Student: What surface does this minibinder cover? Its target is the PCI domain of eukaryotic translation initiation factor 3 subunit A from Cryptococcus neoformans.

Target: HAERAGIVNDKASGCVLLSALAVPLGEVEVKQRLVALLNLPKTPTREALVQDAAAKHLKRVPADIRQIYKILEVDFEPTTASKVLAPLITSLSPEYQPYLPALRDVVLSRLLQALAQVYDSVTLSHILDLVKPLDNTPWATDMSSLEKFLVTACRRGDIRASVDHVAQTITFVSTPP

Starting binder: MSAAERRRRLAEVKARLRRRYAEYGRRRNELEESGDGKALFEYMMRSLREFERLLDLADKYNQ

Modelled complex:
């Protein structure tokens, strides 16, 4: 709801775009189950939701929100994403703060998906190295919080992987037959 | 529970899922157009969890 057309509309557009970006990656699995059970035709995906929100709002959102979109959806690079995101999330306006926990989970899941493309298995310490630039931000991640995230993300379907808490490694379960 | 009752309950869950999914599409679009990103986000997250519960229930009856 806009009270002053220019600035309030830009902030509202930012909230809509961030809400789309914050949708868990495991949403794909829920959609696949729906399609199979109900014999649905092509259904909207998280990607379609994000692209629709960007088409409607990307030119109007504040510059920092636009940059977050580009890092996550256009130029996601696992070795640099944390470094470029750190200042953006640290300076985010208060109205966007509620999306940060969900956005952190999306970023971590994308990072793991990118690692899964290259490795069969990685150490948790390697993951911590990749997210180290976030240590002074609301997304600071230590070993304990990373392990908790991994348990939740694997159970929810955000990533297909098996965690060995003793060896402190994660092994990616790729490909259905 | 009988095979006939299991089939009846599965049909009911599938019908609920179809209506809920159609409602989700319409309400999500309304919330996107309203610009209320918090309401949009909360609705999408609540809807995703409800779909998971109904799908799990459907799996139970599909045995």
């Amino acid at each position: 709801h806009a009270e002053r057309a220019g600035i309030v509309n830009d902030k509202a557009s930012g909230c809509v775009l961030l809400s789309a970006l914050a949708v868990p990656l495991g949403e794909v699995e829920v959609k696949q189950r729906l399609v199979a059970l109900l014999n649905l035709p092509k259904t909207p995906t998280r990607e379609a939701l994000v692209q629709d929100a960007a088409a409607k709002h990307l030119k109007r959102v504040p510059a920092d929100i636009r940059q977050i979109y580009k890092i996550l959806e256009v130029d996601f690079e696992p070795t640099t994403a944390s470094k470029v995101l750190a200042p953006l999330i640290t300076s985010l306006s208060p109205e966007y703060q509620p999306y940060l926990p969900a956005l952190r989970d999306v970023v971590l899941s994308r990072l793991l998906q990118a690692l899964a493309q290259v490795y069969d298995s990685v150490t948790l310490s390697h993951i911590l190295d990749l997210v180290k630039p976030l240590d002074n931000t609301p997304w600071a991640t230590d070993m304990s919080s990373l392990e908790k995230f991994l348990v939740t993300a694997c159970r929810r379907g955000d990533i297909r992987a098996s965690v060995d808490h003793v060896a402190q490694t994660i092994t990616f379960v790729s490909t259905p037959p | 529970m009988s095979a006939a009752e299991r089939r009846r309950r599965l049909a009911e869950v599938k019908a609920r899922l179809r209506r809920r999914y159609a409602e989700y599409g319409r309400r999500r679009n309304e919330l996107e157009e309203s610009g209320d990103g918090k309401a949009l986000f909360e609705y999408m997250m609540r809807s995703l969890r409800e779909f998971e519960r109904l799908l799990d229930l459907a799996d139970k009856y599909n045995q």

Tutor: The binder's two helices cover a mostly helical surface, where the target's nonpolar V23, L34, L37, L38 and L49 lie among charged residues such as K31, R33 and D52. Every structure and outcome here is a computed prediction, untested by experiment.

Student: With the starting design as the incumbent, do F51L and E52Y make it bind more or less avidly?

Tutor: Less avidly, the prediction says. On binder helix 2, F51 rests against target L34, while E52 only grazes the target. The variant has no reliable pose, so neither substitution can be singled out.

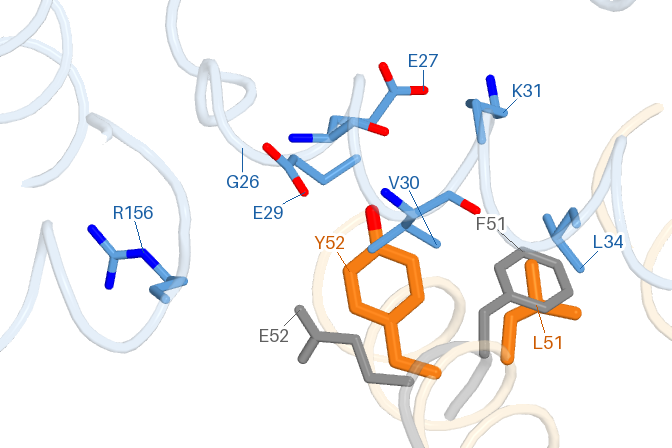
F51L and E52Y are overlaid on the earlier pose near target V30, L34 and R156, with old side chains gray, new ones orange and target residues blue. Dashes in these pictures mark polar contacts in a single prediction; the text counts only contacts that most of the models share.

Student: How does binding shift, if at all, with R28S?

Tutor: It is predicted to shift downward. R28, on helix 1, sits near the target's like-charged K31 but also leans on its L49. Serine makes no lasting contact, so the lost packing may outweigh any relief from repulsion.

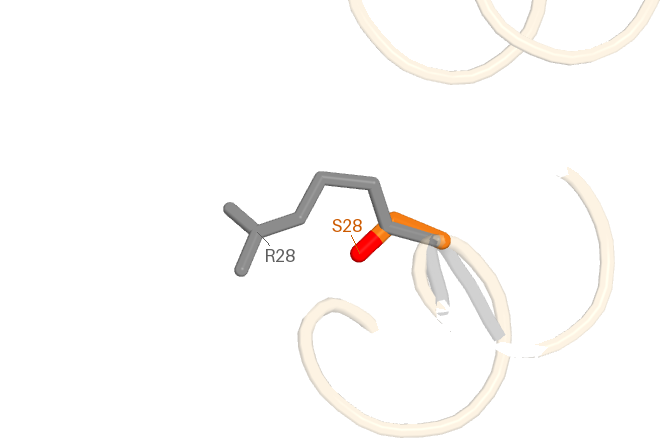
R28S is shown with the old binder overlaid on the new pose.

Student: Is the D59P variant a weaker or stronger partner?

Tutor: Weaker, as modelled. D59, late in helix 2, forms a salt bridge with target R33. Proline removes the charge and may distort the helix, though the variant's placement is uncertain.

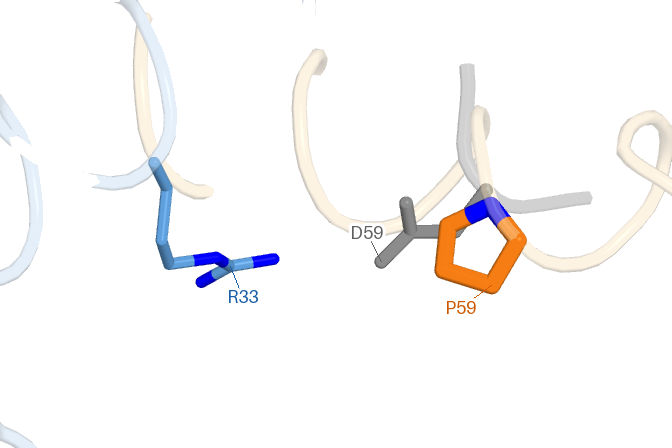
D59P is shown beside target R33.

Student: After L17F, is binding more or less avid?

Tutor: Less avid, by prediction. This helix 1 position trades target L38 for L40, P41 and T43. The binder shifts, and its K14 and R18 gain hydrogen bonds to the target backbone but lose their earlier packing. The ring may be too bulky for the original fit.

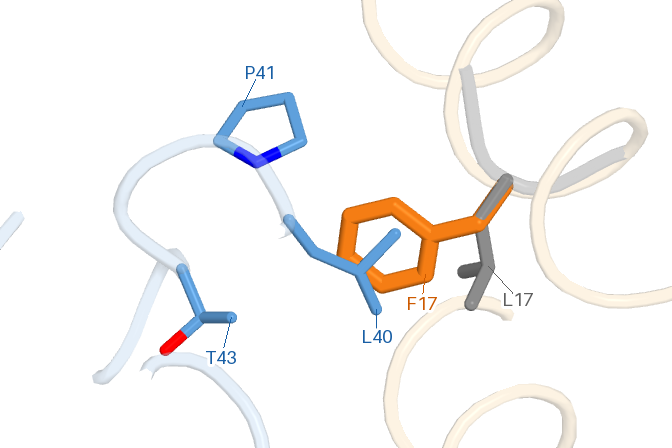
L17F appears near target L40, P41 and T43, with the old binder overlaid on the new pose.

Student: How does binding shift with E32R and L55W together?

Tutor: Sharply downward, in the model. Binder E32 lies near target D52, and binder L55 nestles against target R33, L34 and L37. Tryptophan might crowd that site, but no dependable pose emerges and the two effects cannot be separated.

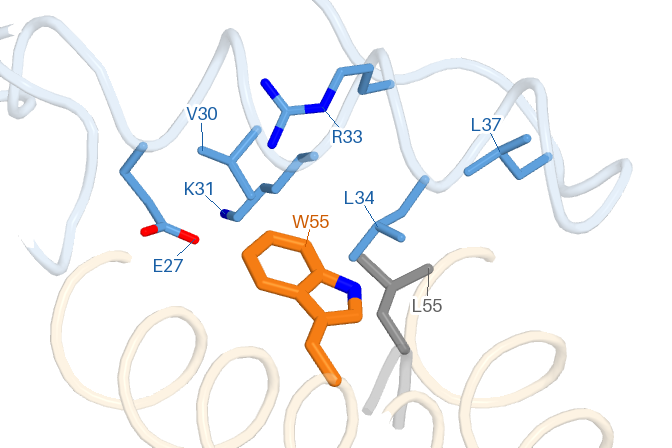
L55W is shown near target R33, L34 and L37.

Student: Does D56P make a weaker or stronger partner?

Tutor: A weaker one is expected. D56 forms another salt bridge to target R33, which proline hardly reaches. Lacking a backbone amide hydrogen, proline may also unsettle helix 2.

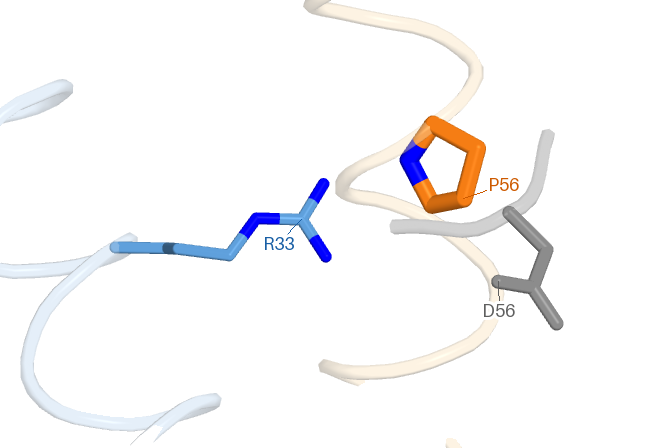
D56P is shown beside target R33.

Student: With L48N and L55I, does it bind more or less avidly?

Tutor: Far less avidly, the model suggests. Binder L48 lies against target P24, E27 and V30, next to the patch L55 covers. Polar asparagine may suit that site poorly, and isoleucine branches differently from leucine, but without a trustworthy pose both explanations are conjecture.

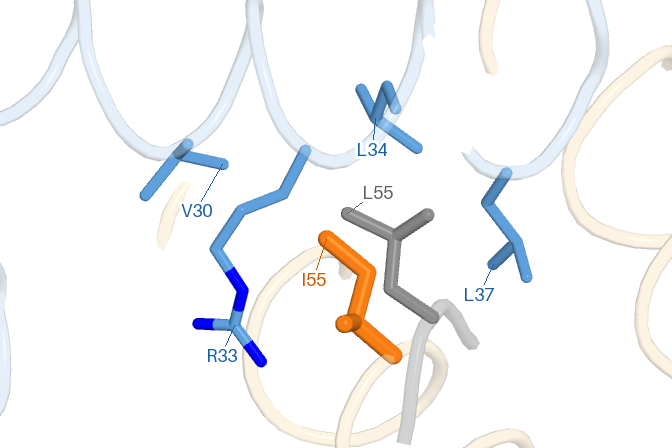
L55I is shown with target V30, R33, L34 and L37.

Student: Which way does binding shift with G25I and E32F?

Tutor: Strongly upward, as computed, and this variant becomes the incumbent. On helix 1, I25 reaches target P44 where glycine has no stable contact. F32 replaces an acid near target D52 with a ring against V16, L49, D52, A53 and K56. Binder E33 also gains a salt bridge to target K56, while binder R28 leaves target L49. More nonpolar contact and less repulsion plausibly help, but the credit belongs to the pair.

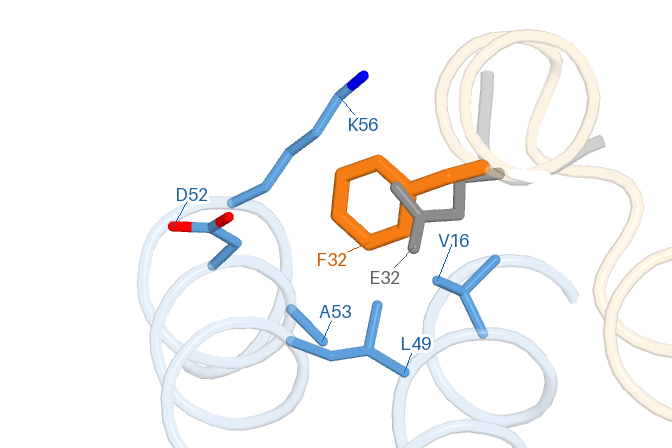
E32F is shown among target V16, L49, D52, A53 and K56.

Student: Is that incumbent a weaker or stronger partner with F41T?

Tutor: Much weaker, by prediction. On helix 2, F41 spans target S19, A22, Y99 and A102, whereas threonine keeps only A102. The pose moves and binder I25 and F32 lose contacts, suggesting that the ring helps seat both helices.

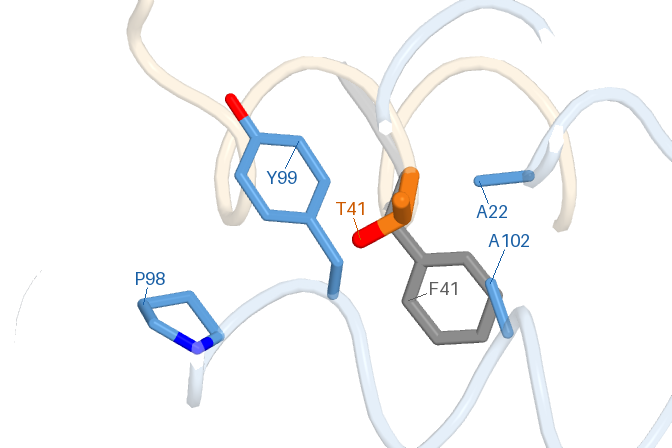
F41T appears near target A22, Y99 and A102, with the old binder overlaid on the new pose.

Student: After R18A and M44F, is binding more or less avid?

Tutor: Far less avid, as modelled. Binder R18 touches target L38 and hydrogen-bonds to its backbone, while alanine scarcely reaches it. Binder F44 keeps methionine's contacts with target V23 and L49 but loses S19. Either substitution could be responsible.

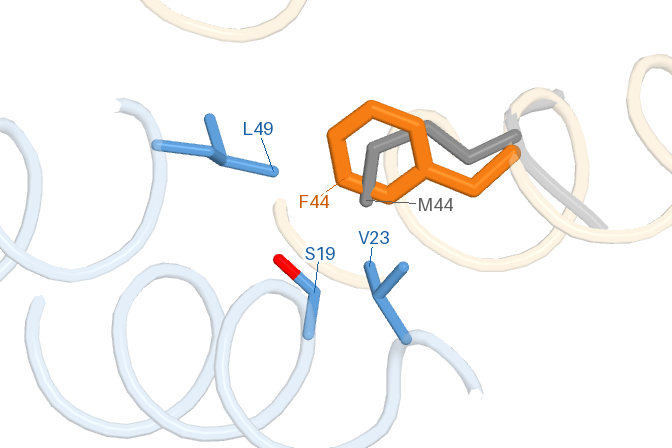
M44F is shown with target S19, V23 and L49.

Student: Does binding shift with G37Q?

Tutor: Steeply downward, the prediction says. The backbone of binder G37 hydrogen-bonds to target Y99. So close an approach may leave no room for a side chain, although the variant cannot be placed reliably.

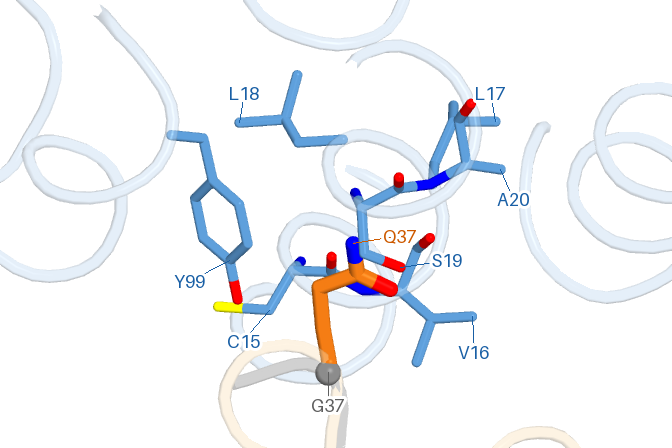
G37Q is overlaid on the earlier pose near target C15, V16, S19 and Y99.

Student: Do Y21L and L48A make a weaker or stronger partner?

Tutor: A much weaker one is predicted. Binder Y21 fits against target L34, L40 and T43, which leucine merely brushes. Binder A48 loses hold of target P24, E27 and V30. Both helices give up packing, which probably explains the drop, in unknown shares.

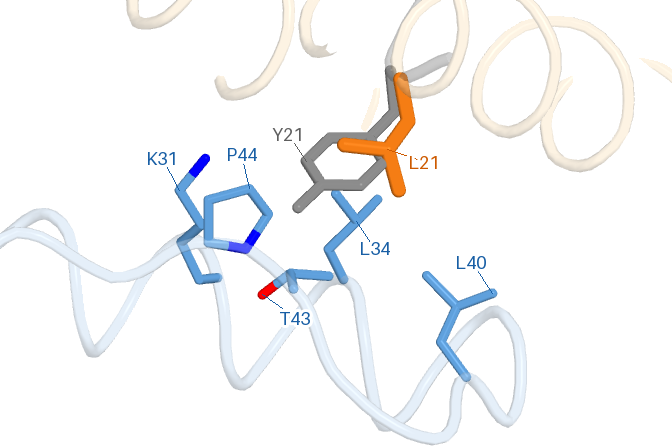
Y21L is shown near target L34, L40 and T43.

Student: After E52R, does it bind more or less avidly?

Tutor: More avidly, in the model, so R52 joins I25 and F32 in the incumbent. It keeps glutamate's contacts with target V30 and R156 and adds a hydrogen bond to the R156 backbone. Binder L55 also gains contact with target V30 and a backbone hydrogen bond to R33. Arginine's reach and hydrogen-bond donors seem to suit this spot.

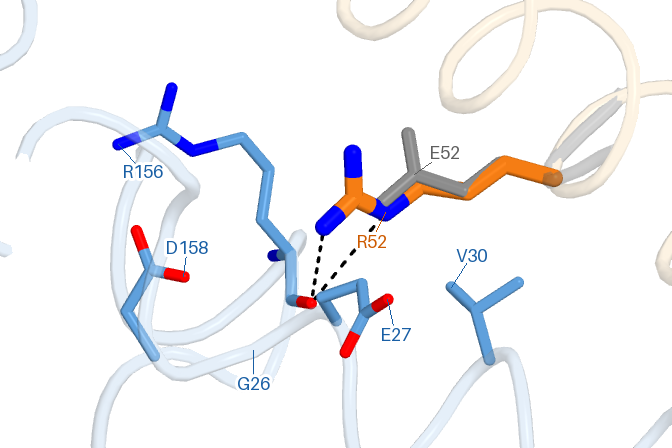
E52R is shown near target E27, V30, R156 and D158.

Student: How does binding shift with E33Y?

Tutor: Predicted binding stays about level, and the incumbent stands. Tyrosine gives up the salt bridge to target K56 and only skims that residue, so the bridge appears to contribute little.

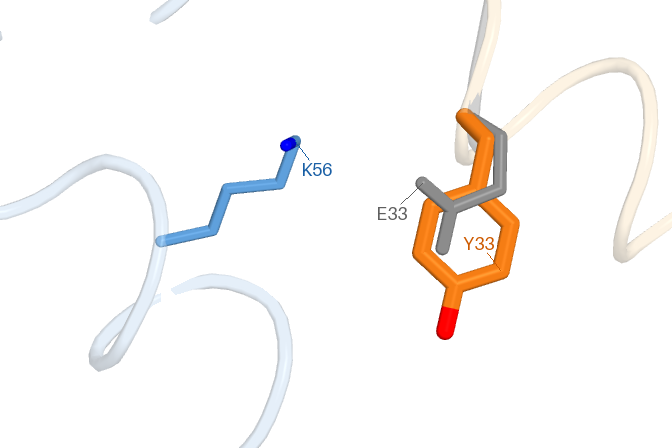
E33Y is shown beside target K56.

Student: Is the binder a weaker or stronger partner with L40Y?

Tutor: Much weaker, as computed. Its L40, on helix 2, lightly touches target V16 and S19. Tyrosine presses on S19, but binder I25 loses target P44 and binder F32 loses target L49. The extra bulk may disturb how helix 1 sits.

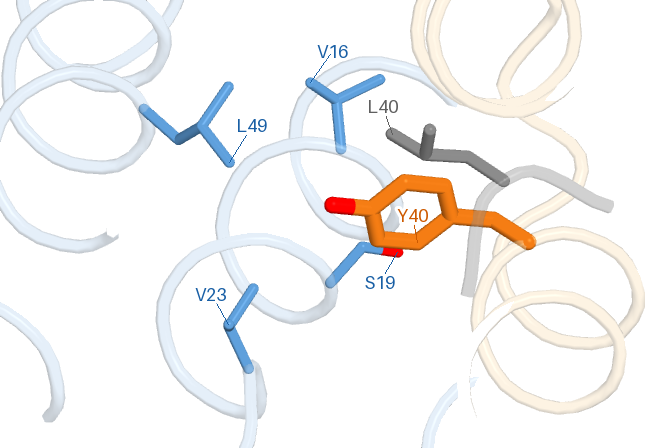
L40Y is shown with target V16, S19, V23 and L49.

Student: With I25L and K38W, is binding more or less avid?

Tutor: Apparently neither; modelled binding is about the same, so neither is kept. Binder L25 still meets target P44. Binder W38 retains the backbone hydrogen bond to target Y99 and adds packing against P98 and Y99, while binder L55 loses target V30. Added contacts need not bring a net gain.

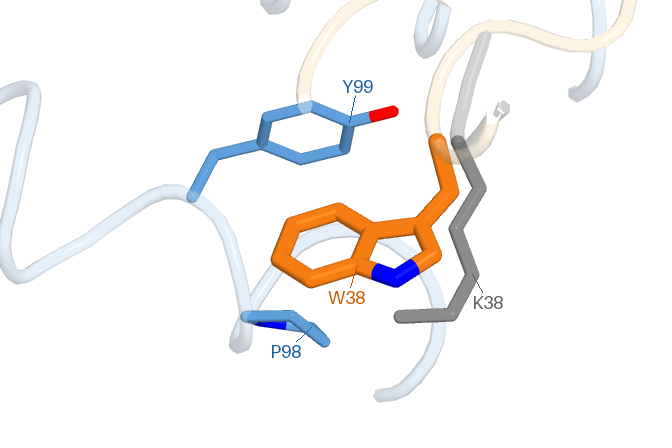
K38W is shown beside target P98 and Y99.

Student: How does binding shift with R52D?

Tutor: Downward, by prediction. Aspartate forms a salt bridge with target R33 but gives up V30 and R156, including the backbone hydrogen bond. It is probably too short to do arginine's job.

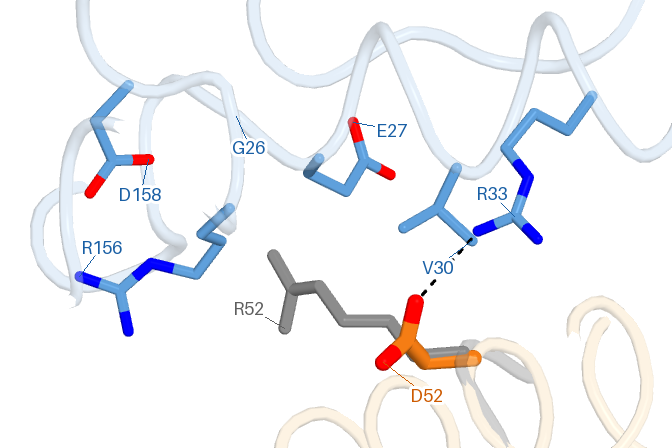
R52D is shown near target V30, R33 and R156.

Student: Which design comes out best overall?

Tutor: The one carrying G25I, E32F and E52R, which is predicted to bind far better than the start and has a confidently modelled interface.

Its sequence: MSAAERRRRLAEVKARLRRRYAEYIRRRNELFESGDGKALFEYMMRSLREFRRLLDLADKYNQ

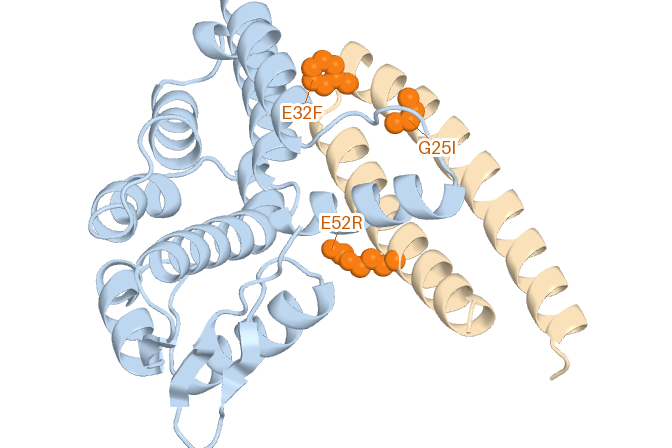
The final complex shows the target in pale blue and the binder in pale orange, with the G25I, E32F and E52R side chains as orange spheres.

Student: What does this target want from a binder?

Tutor: The predictions favor well-fitted nonpolar contact from both helices. On binder helix 1, that means leucine at 17, isoleucine or leucine at 25, aromatic rings at 21 and 32, and long arginines at 18 and 28. On helix 2, they favor glycine at 37, phenylalanine at 41 and 51, methionine at 44, and leucine at 40, 48 and 55. Support for 18, 21, 25, 32, 44, 48, 51 and 55 comes only from paired substitutions.

Among polar contacts, they favor arginine at 52, reaching the target's R156 backbone, and acids at 56 and 59 facing its R33. They argue against proline in place of those acids, extra bulk at 17, 37 or 40, and small polar side chains at 28 or 41.